The target is a thioesterase from Actinomycetota.

Target sequence: MGELAERMGVLWHVLTPEHSVASMPVEGNRQPVGLLHGGAHVVLAESMGSMAANLHAGQDRLAMGIEINASHSRSVRSGFVIATCDALHLGSTLATHEIVIRDEEGHRLSTVRMTNIIREAR

Starting nanobody, numbered sequentially along its chain: QVQLVESGGGMVQPGGSLRLSCAASGFSISDYSTSWVRRAPGKGPEWVSTIALFGAGINYADSVKGRFTISRDNAKNTLYLQMNSLKPEDTALYYCAAIDESGYKIHWGQGTQVTVSS

Predicted complex (target, then binder):
């Protein structure tokens, strides 16, 4: 797991290349006015997409992020958020994932799409 | 229908041990990522440990590594937390939590109180 994601409290619940689930506390990740920071959504999503793509790539290859986009549609002030990462494409050169982040009641907060390029490790 | 009921909390001296239990009903815990989360007085929730699904494994917060052990008994549908070498800072309300493979929501228990003091 990445050092930043660990410091933000990201917890893995399901981890496969095709589908993963992670959670993150709002506590410790708020913007100045007390809402979960929009950037925290992006860090969570990037961590999930990167991990899923690297699991797909295997030991001799490396997946590197080349594009991420996010739209934040609702805010949250407390508790945990839950993110699901689902593969849209798992190819030999590119892997693309959609990450949806929801509050504890299942309301959508952010929608993210991420693309990784897969290259030989050396 | 999904229920989680914690038990095993209590008062113990520093250095002591407690074993928490979380009995699940309405679902099989082997199909869920199951966690312990604690809330100290005046503070937000702090993750303690998780038995996760598939490649995610078993993980512990740095503050409890080497002292706490998470386990579960699928036949009894129960999650456990063995807490050794307890410290005053472990004083908190301890909750179990479950997230299924879909990842849509967190199911919470009501919590069991652990108090570590002389």
């Amino acid at each position: 797991m990445g050092e930043l994601a660990e410091r933000m409290g990201v917890l893995w619940h399901v981890l496969t290349p095709e589908h993963s689930v992670a959670s993150m506390p709002v506590e410790g990740n708020r913007q100045p006015v007390g809402l979960l920071h929009g950037g925290a959504h992006v860090v969570l999503a990037e961590s999930m997409g990167s991990m899923a793509a690297n699991l797909h790539a295997g030991q001799d290859r490396l997946a590197m992020g080349i594009e991420i986009n996010a739209s934040h549609s609702r805010s949250v002030r407390s508790g945990f958020v839950i993110a699901t990462c689902d593969a849209l494409h798992l190819g030999s050169t590119l892997a693309t994932h959609e990450i949806v982040i929801r509050d504890e009641e299942g309301h959508r907060l952010s929608t993210v799409r991420m693309t990784n390029i897969i290259r030989e490790a050396r | 229908q999904v229920q989680l009921v914690e038990s095993g909390g209590g008062m113990v001296q520093p250095g002591g041990s407690l074993r928490l239990s979380c009995a699940a009903s309405g679902f099989s815990i082997s199909d869920y990522s199951t966690s312990w989360v604690r809330r100290a007085p005046g503070k937000g929730p702090e993750w303690v440990s998780t038995i996760a699904l598939f490649g995610a494994g078993i993980n512990y917060a740095d503050s409890v590594k080497g002292r706490f052990t998470i386990s579960r008994d699928n036949a009894k549908n129960t999650l456990y937390l063995q807490m050794n070498s307890l410290k005053p800072e472990d004083t908190a309300l301890y909750y179990c939590a479950a997230i299924d493979e879909s990842g849509y929501k967190i199911h919470w228990g009501q919590g069991t109180q652990v108090t570590v003091s002389s």

All structures and binding outcomes here are computed, not measured.

How does predicted affinity change when the nanobody carries A56V/K105Y?

Prediction: It falls sharply. In the starting design, A56 in CDR2 rests against target W12, while K105 in CDR3 only grazes target I82 and E104. The candidate has no reliable pose. Added bulk may be the problem, but neither mutation can be blamed alone.

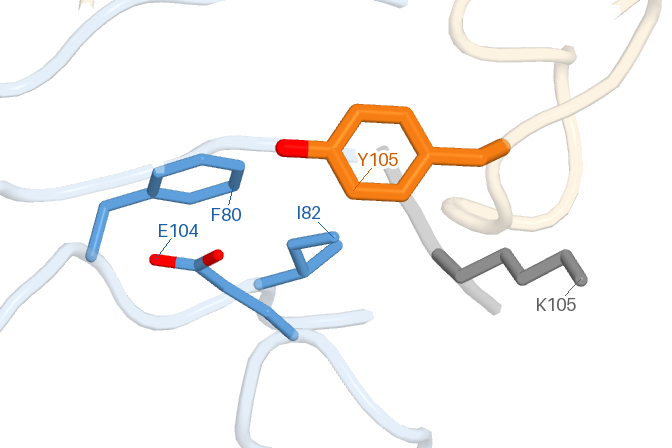
K105Y near target F80, I82 and E104, with the old side chain gray, the new one orange and target residues blue. These views use one predicted model apiece and draw its polar contacts as dashes; a bond that most other predictions lack is treated as absent in the text.

Would you expect S33R/Y104R to improve or spoil binding?

Prediction: It spoils modelled binding badly. S33 in CDR1 lies against target H13 and hydrogen-bonds to it, and Y104 in CDR3 leans on target R102. The candidate cannot be placed with confidence. One arginine may crowd that histidine, and the other may repel the target's arginine.

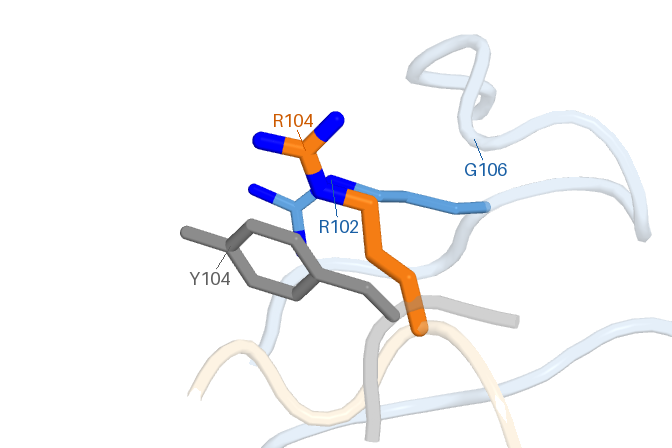
Y104R near target R102 and G106.

Does L53F/G103A confer improved recognition of the target?

Prediction: No, computed recognition is far worse. L53 in CDR2 forms a backbone hydrogen bond with target H13 and contacts V14 on the same strand. G103 in CDR3 skims target V21, I82 and T84. Both mutations add volume where room may be scarce, though no dependable pose confirms this.

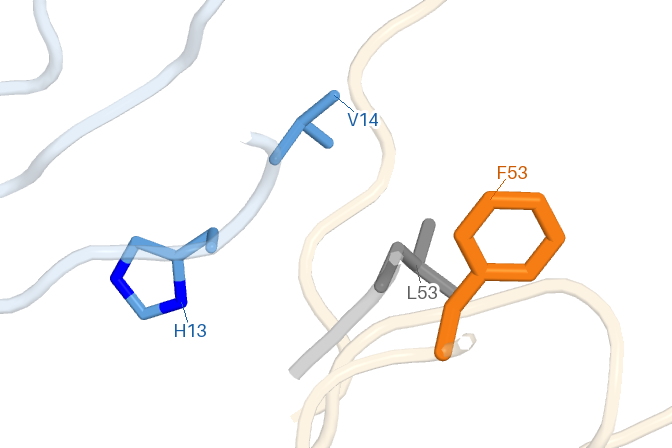
L53F laid onto the earlier pose, with target H13 and V14.

What happens to predicted affinity with A56M/E101S?

Prediction: It falls. The mutations replace the small alanine against target W12 and a CDR3 glutamate linked to target H19 by a hydrogen bond involving the backbone. The candidate's placement is uncertain, so the loss cannot be traced to either site.

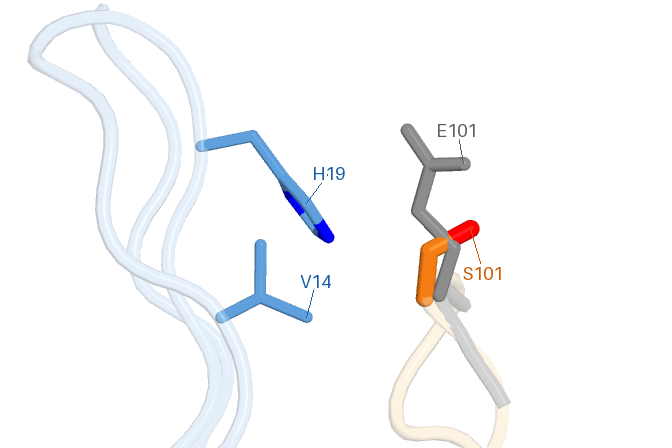
E101S near target V14 and H19.

Does L53P tend to help or harm binding?

Prediction: It greatly harms modelled binding, and no trustworthy pose remains. Proline lacks an amide hydrogen and restricts the backbone, so it probably disrupts the pairing with target H13. It also removes the leucine side chain that sat on target V14.

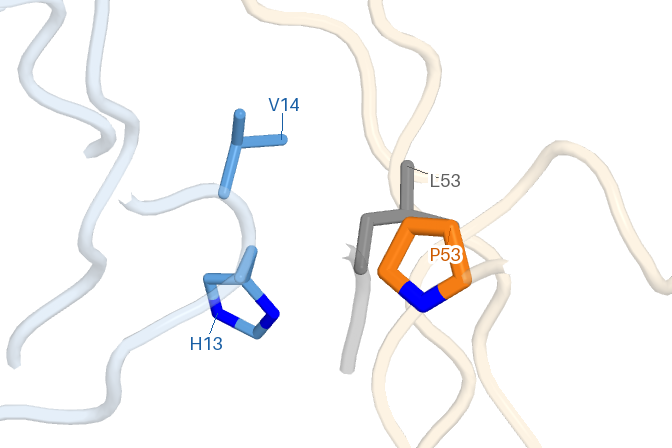
L53P laid onto the earlier pose, with target H13 and V14.

Is the target better recognized with A52W/G103V?

Prediction: No, predicted recognition worsens greatly. A52 in CDR2 tucks against target H13, and the binder's G103 lies close to the target's strands. Both replacements are much larger, so crowding is plausible at either site, but the candidate has no clear pose to inspect.

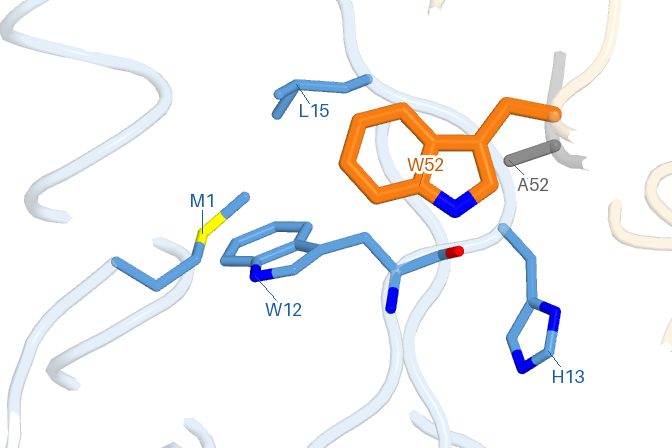
A52W laid onto the earlier pose, with target M1, W12, H13 and L15.

What change in predicted affinity results from Y104E?

Prediction: It rises. The tyrosine's packing against target R102 gives way to a backbone hydrogen bond with target G106, in a loop. A negative side chain may also suit the neighborhood of that positive arginine, although no salt bridge is seen. Y104E is carried forward in the best design so far.

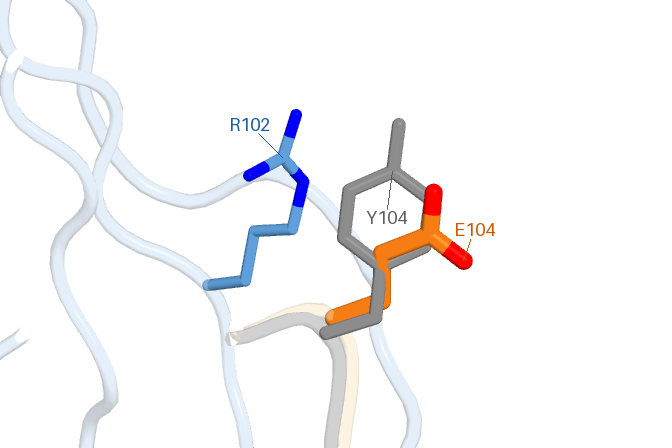
Y104E near target R102.

Would adding G103S/E104H improve or spoil binding?

Prediction: It severely spoils expected binding. The candidate gives up both the glycine beside the target's strands and the newly gained glutamate, and it cannot be positioned reliably. Lost room, lost backbone flexibility or lost charge could each contribute.

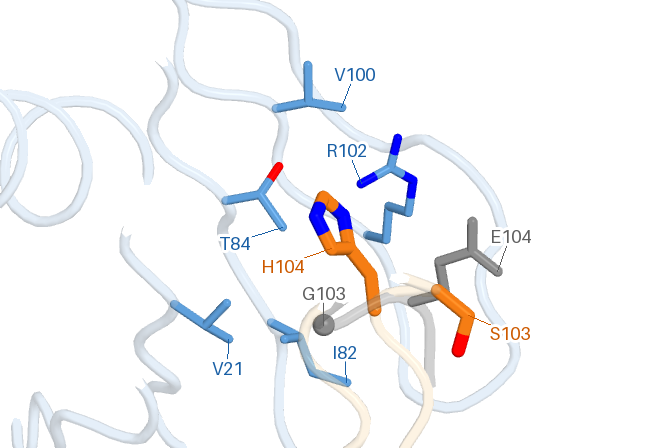
G103S/E104H laid onto the earlier pose, with target V21, I82, T84, V100 and R102.

Does G55M/S102Y improve recognition of the target?

Prediction: Yes, computed recognition improves. M55 in CDR2 keeps the glycine's backbone hydrogen bond with target L15 and adds hydrophobic packing against that leucine and the target's helical L55. Y102 in CDR3, like the serine, only brushes target H19, V21 and T84. The new packing is a plausible benefit, but this candidate does not separate the mutations. Both join Y104E in the best design so far.

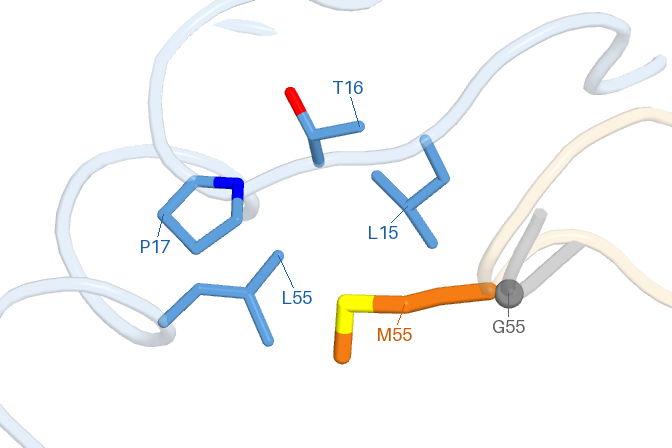
G55M near target L15, T16, P17 and L55.

How does predicted affinity respond to D100S?

Prediction: It rises. Aspartate and serine at this CDR3 position both make only glancing contact with target V14, so the contacts do not explain the gain. D100S is kept alongside G55M, S102Y and Y104E.

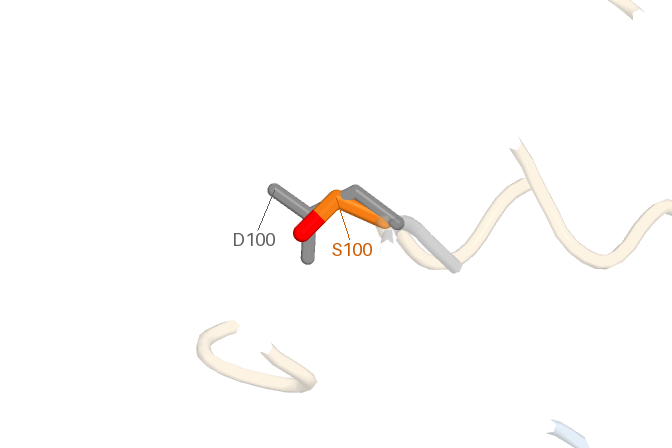
D100S, with no target residue close enough to be drawn.

Is M55D/Y102S likely to strengthen or weaken binding?

Prediction: It weakens modelled binding greatly. D55 still lies against target L15 but loses the backbone hydrogen bond, and its charge is probably a poor match for leucine. Binder position 102 keeps its faint contacts. A new contact between the binder's E101 and target V14 does not make up the loss.

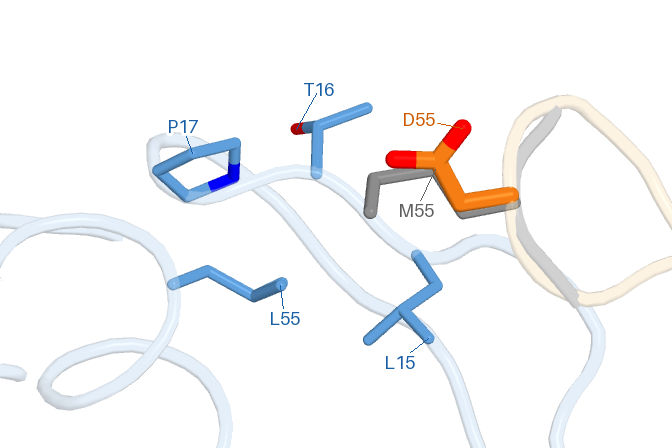
M55D near target L15, T16, P17 and L55.

Does I106L confer better recognition?

Prediction: No, predicted recognition worsens. This CDR3 residue keeps its packing and backbone hydrogen bond with target E104 but shifts from target I82 to F80. The binder's I99 picks up target I82, while framework V37 loses target F80. Since both side chains are hydrophobic, shape appears to matter here.

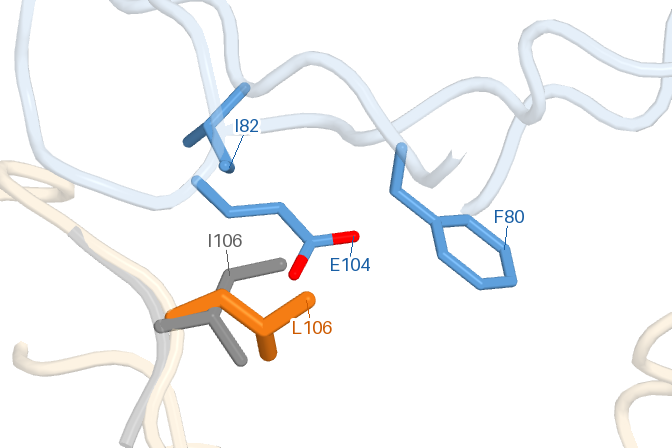
I106L near target F80, I82 and E104.

What does L53P/I99L do to predicted affinity?

Prediction: It lowers it steeply. Both original residues engage target H13, L53 through its backbone and I99 through packing, and the candidate finds no convincing pose. Proline was very damaging by itself earlier and could account for this result, leaving the effect of I99L unknown.

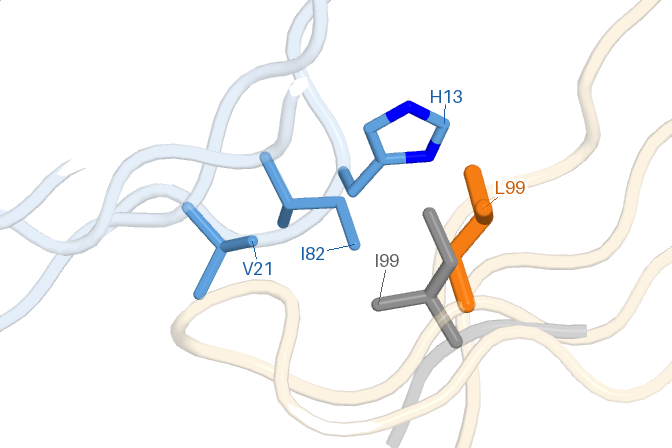
I99L laid onto the earlier pose, with target H13, V21 and I82.

Should S100F be expected to improve or spoil binding?

Prediction: It spoils computed binding badly. Serine grazed target V14, whereas phenylalanine finds no consistent partner, and the nanobody adopts a different pose. The large ring may disturb the arrangement of CDR3.

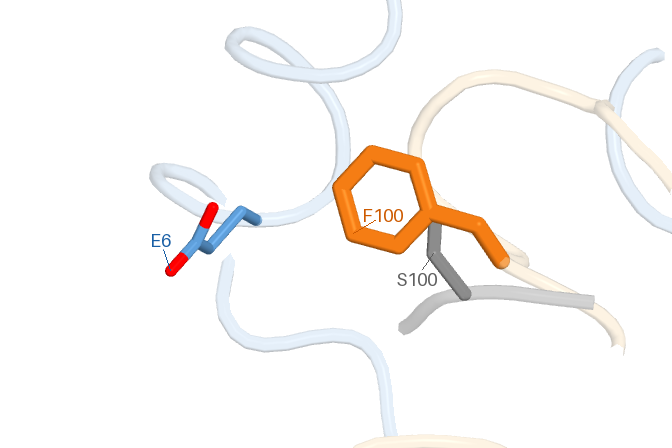
S100F, with the old binder laid onto the new pose and target E6 drawn.

Does E104N help the nanobody recognize its target?

Prediction: No, modelled recognition is far worse. In the best design so far, the binder's E104 only skims target I82, R102, E105 and G106, and asparagine holds none of these contacts. Such light contacts hardly explain so large a loss, which suggests that the negative charge matters, perhaps through attraction to target R102.

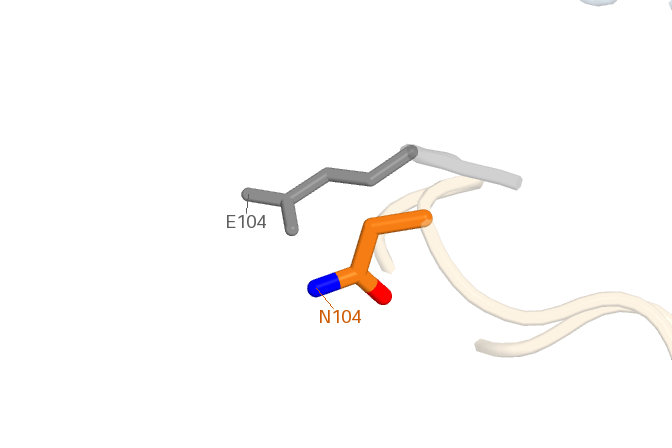
E104N, with no target residue close enough to be drawn.

How does predicted affinity change with M55D alone?

Prediction: It falls. Methionine's packing and backbone hydrogen bond with target L15 dwindle to a faint touch, consistent with a site that prefers a nonpolar side chain. The drop is smaller than with M55D/Y102S, suggesting that the binder's Y102 contributes despite its sparse contacts.

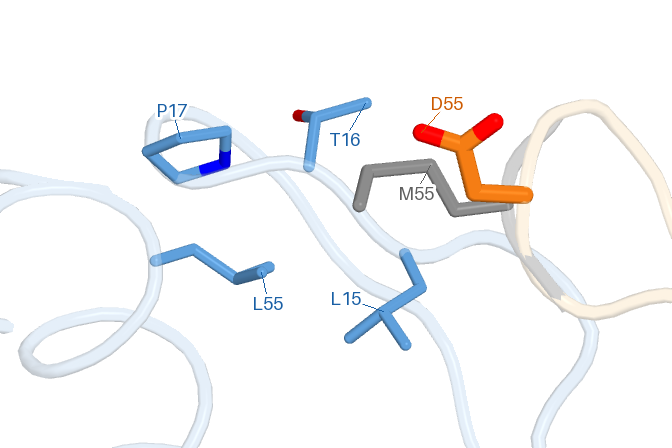
M55D beside target L15, T16, P17 and L55.

Does I99L/Y102H tend to improve or spoil binding?

Prediction: It greatly spoils expected binding. L99 retains the contact with target H13 and adds one with target I82, while H102 brushes target H19, V21 and T84 as tyrosine did. These contacts do not account for the loss, and either mutation could be responsible.

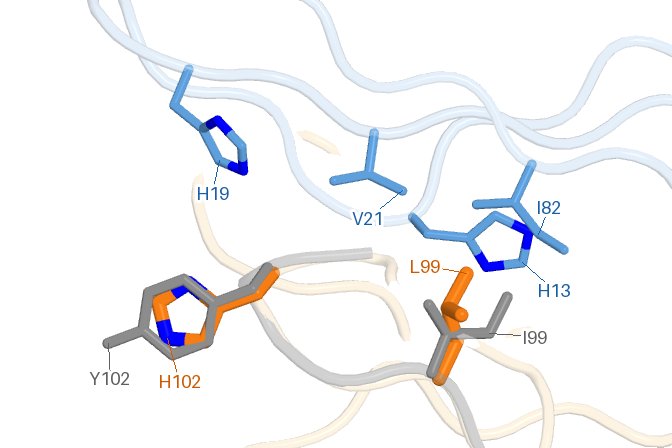
I99L/Y102H near target H13, H19, V21 and I82.

Does K105I confer improved recognition of the target?

Prediction: No, computed recognition worsens sharply. The binder's K105 lies against target E105, where its positive charge probably complements the acidic loop. Isoleucine is shorter, branched and uncharged, and the candidate has no reliable placement.

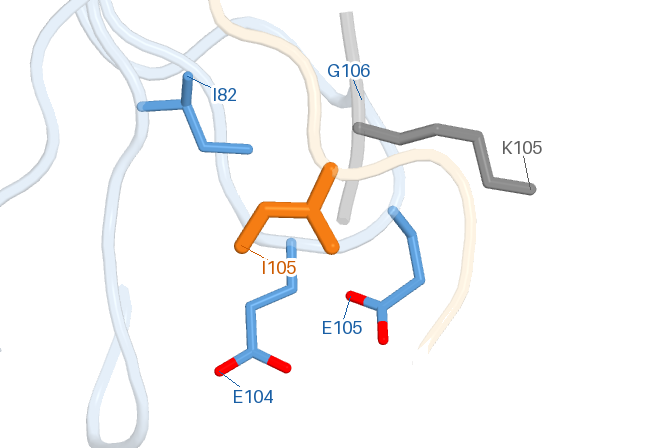
K105I laid onto the earlier pose, with target I82, E104, E105 and G106.

The best design overall carries G55M/D100S/S102Y/Y104E. It is predicted to bind far better than the starting nanobody, with a confidently modelled interface.

Final sequence: QVQLVESGGGMVQPGGSLRLSCAASGFSISDYSTSWVRRAPGKGPEWVSTIALFMAGINYADSVKGRFTISRDNAKNTLYLQMNSLKPEDTALYYCAAISEYGEKIHWGQGTQVTVSS

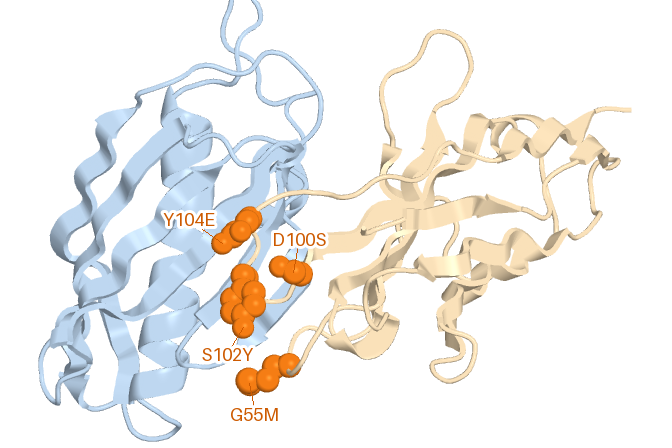
The final complex, with the target pale blue, the binder pale orange and side chains that differ from the start as orange spheres.

The predictions favor a binder that follows the target strand from L11 to T16. Binder L53 and M55 pair their backbones with target H13 and L15, and nonpolar W47, L53, F54, M55 and A56 cover that strand's side chains. The binder's small S33 and A52, together with I99, surround target H13. A second hydrophobic patch sets framework V37, P45 and W108 on target F80, and binder I106 on target I82. Binder I106 and W108 also hydrogen-bond to target E104.

Within CDR3, the predictions favor serine at 100, glutamate at 104, lysine at 105 and isoleucine at 106, with less direct support for tyrosine at 102 and glycine at 103. They disfavor proline at binder position 53, aspartate at 55, phenylalanine at 100, loss of charge at 104 or 105, and even leucine at 106. Larger side chains at 33, 52, 56 and 103 also look unfavorable, though these appear only in paired mutations.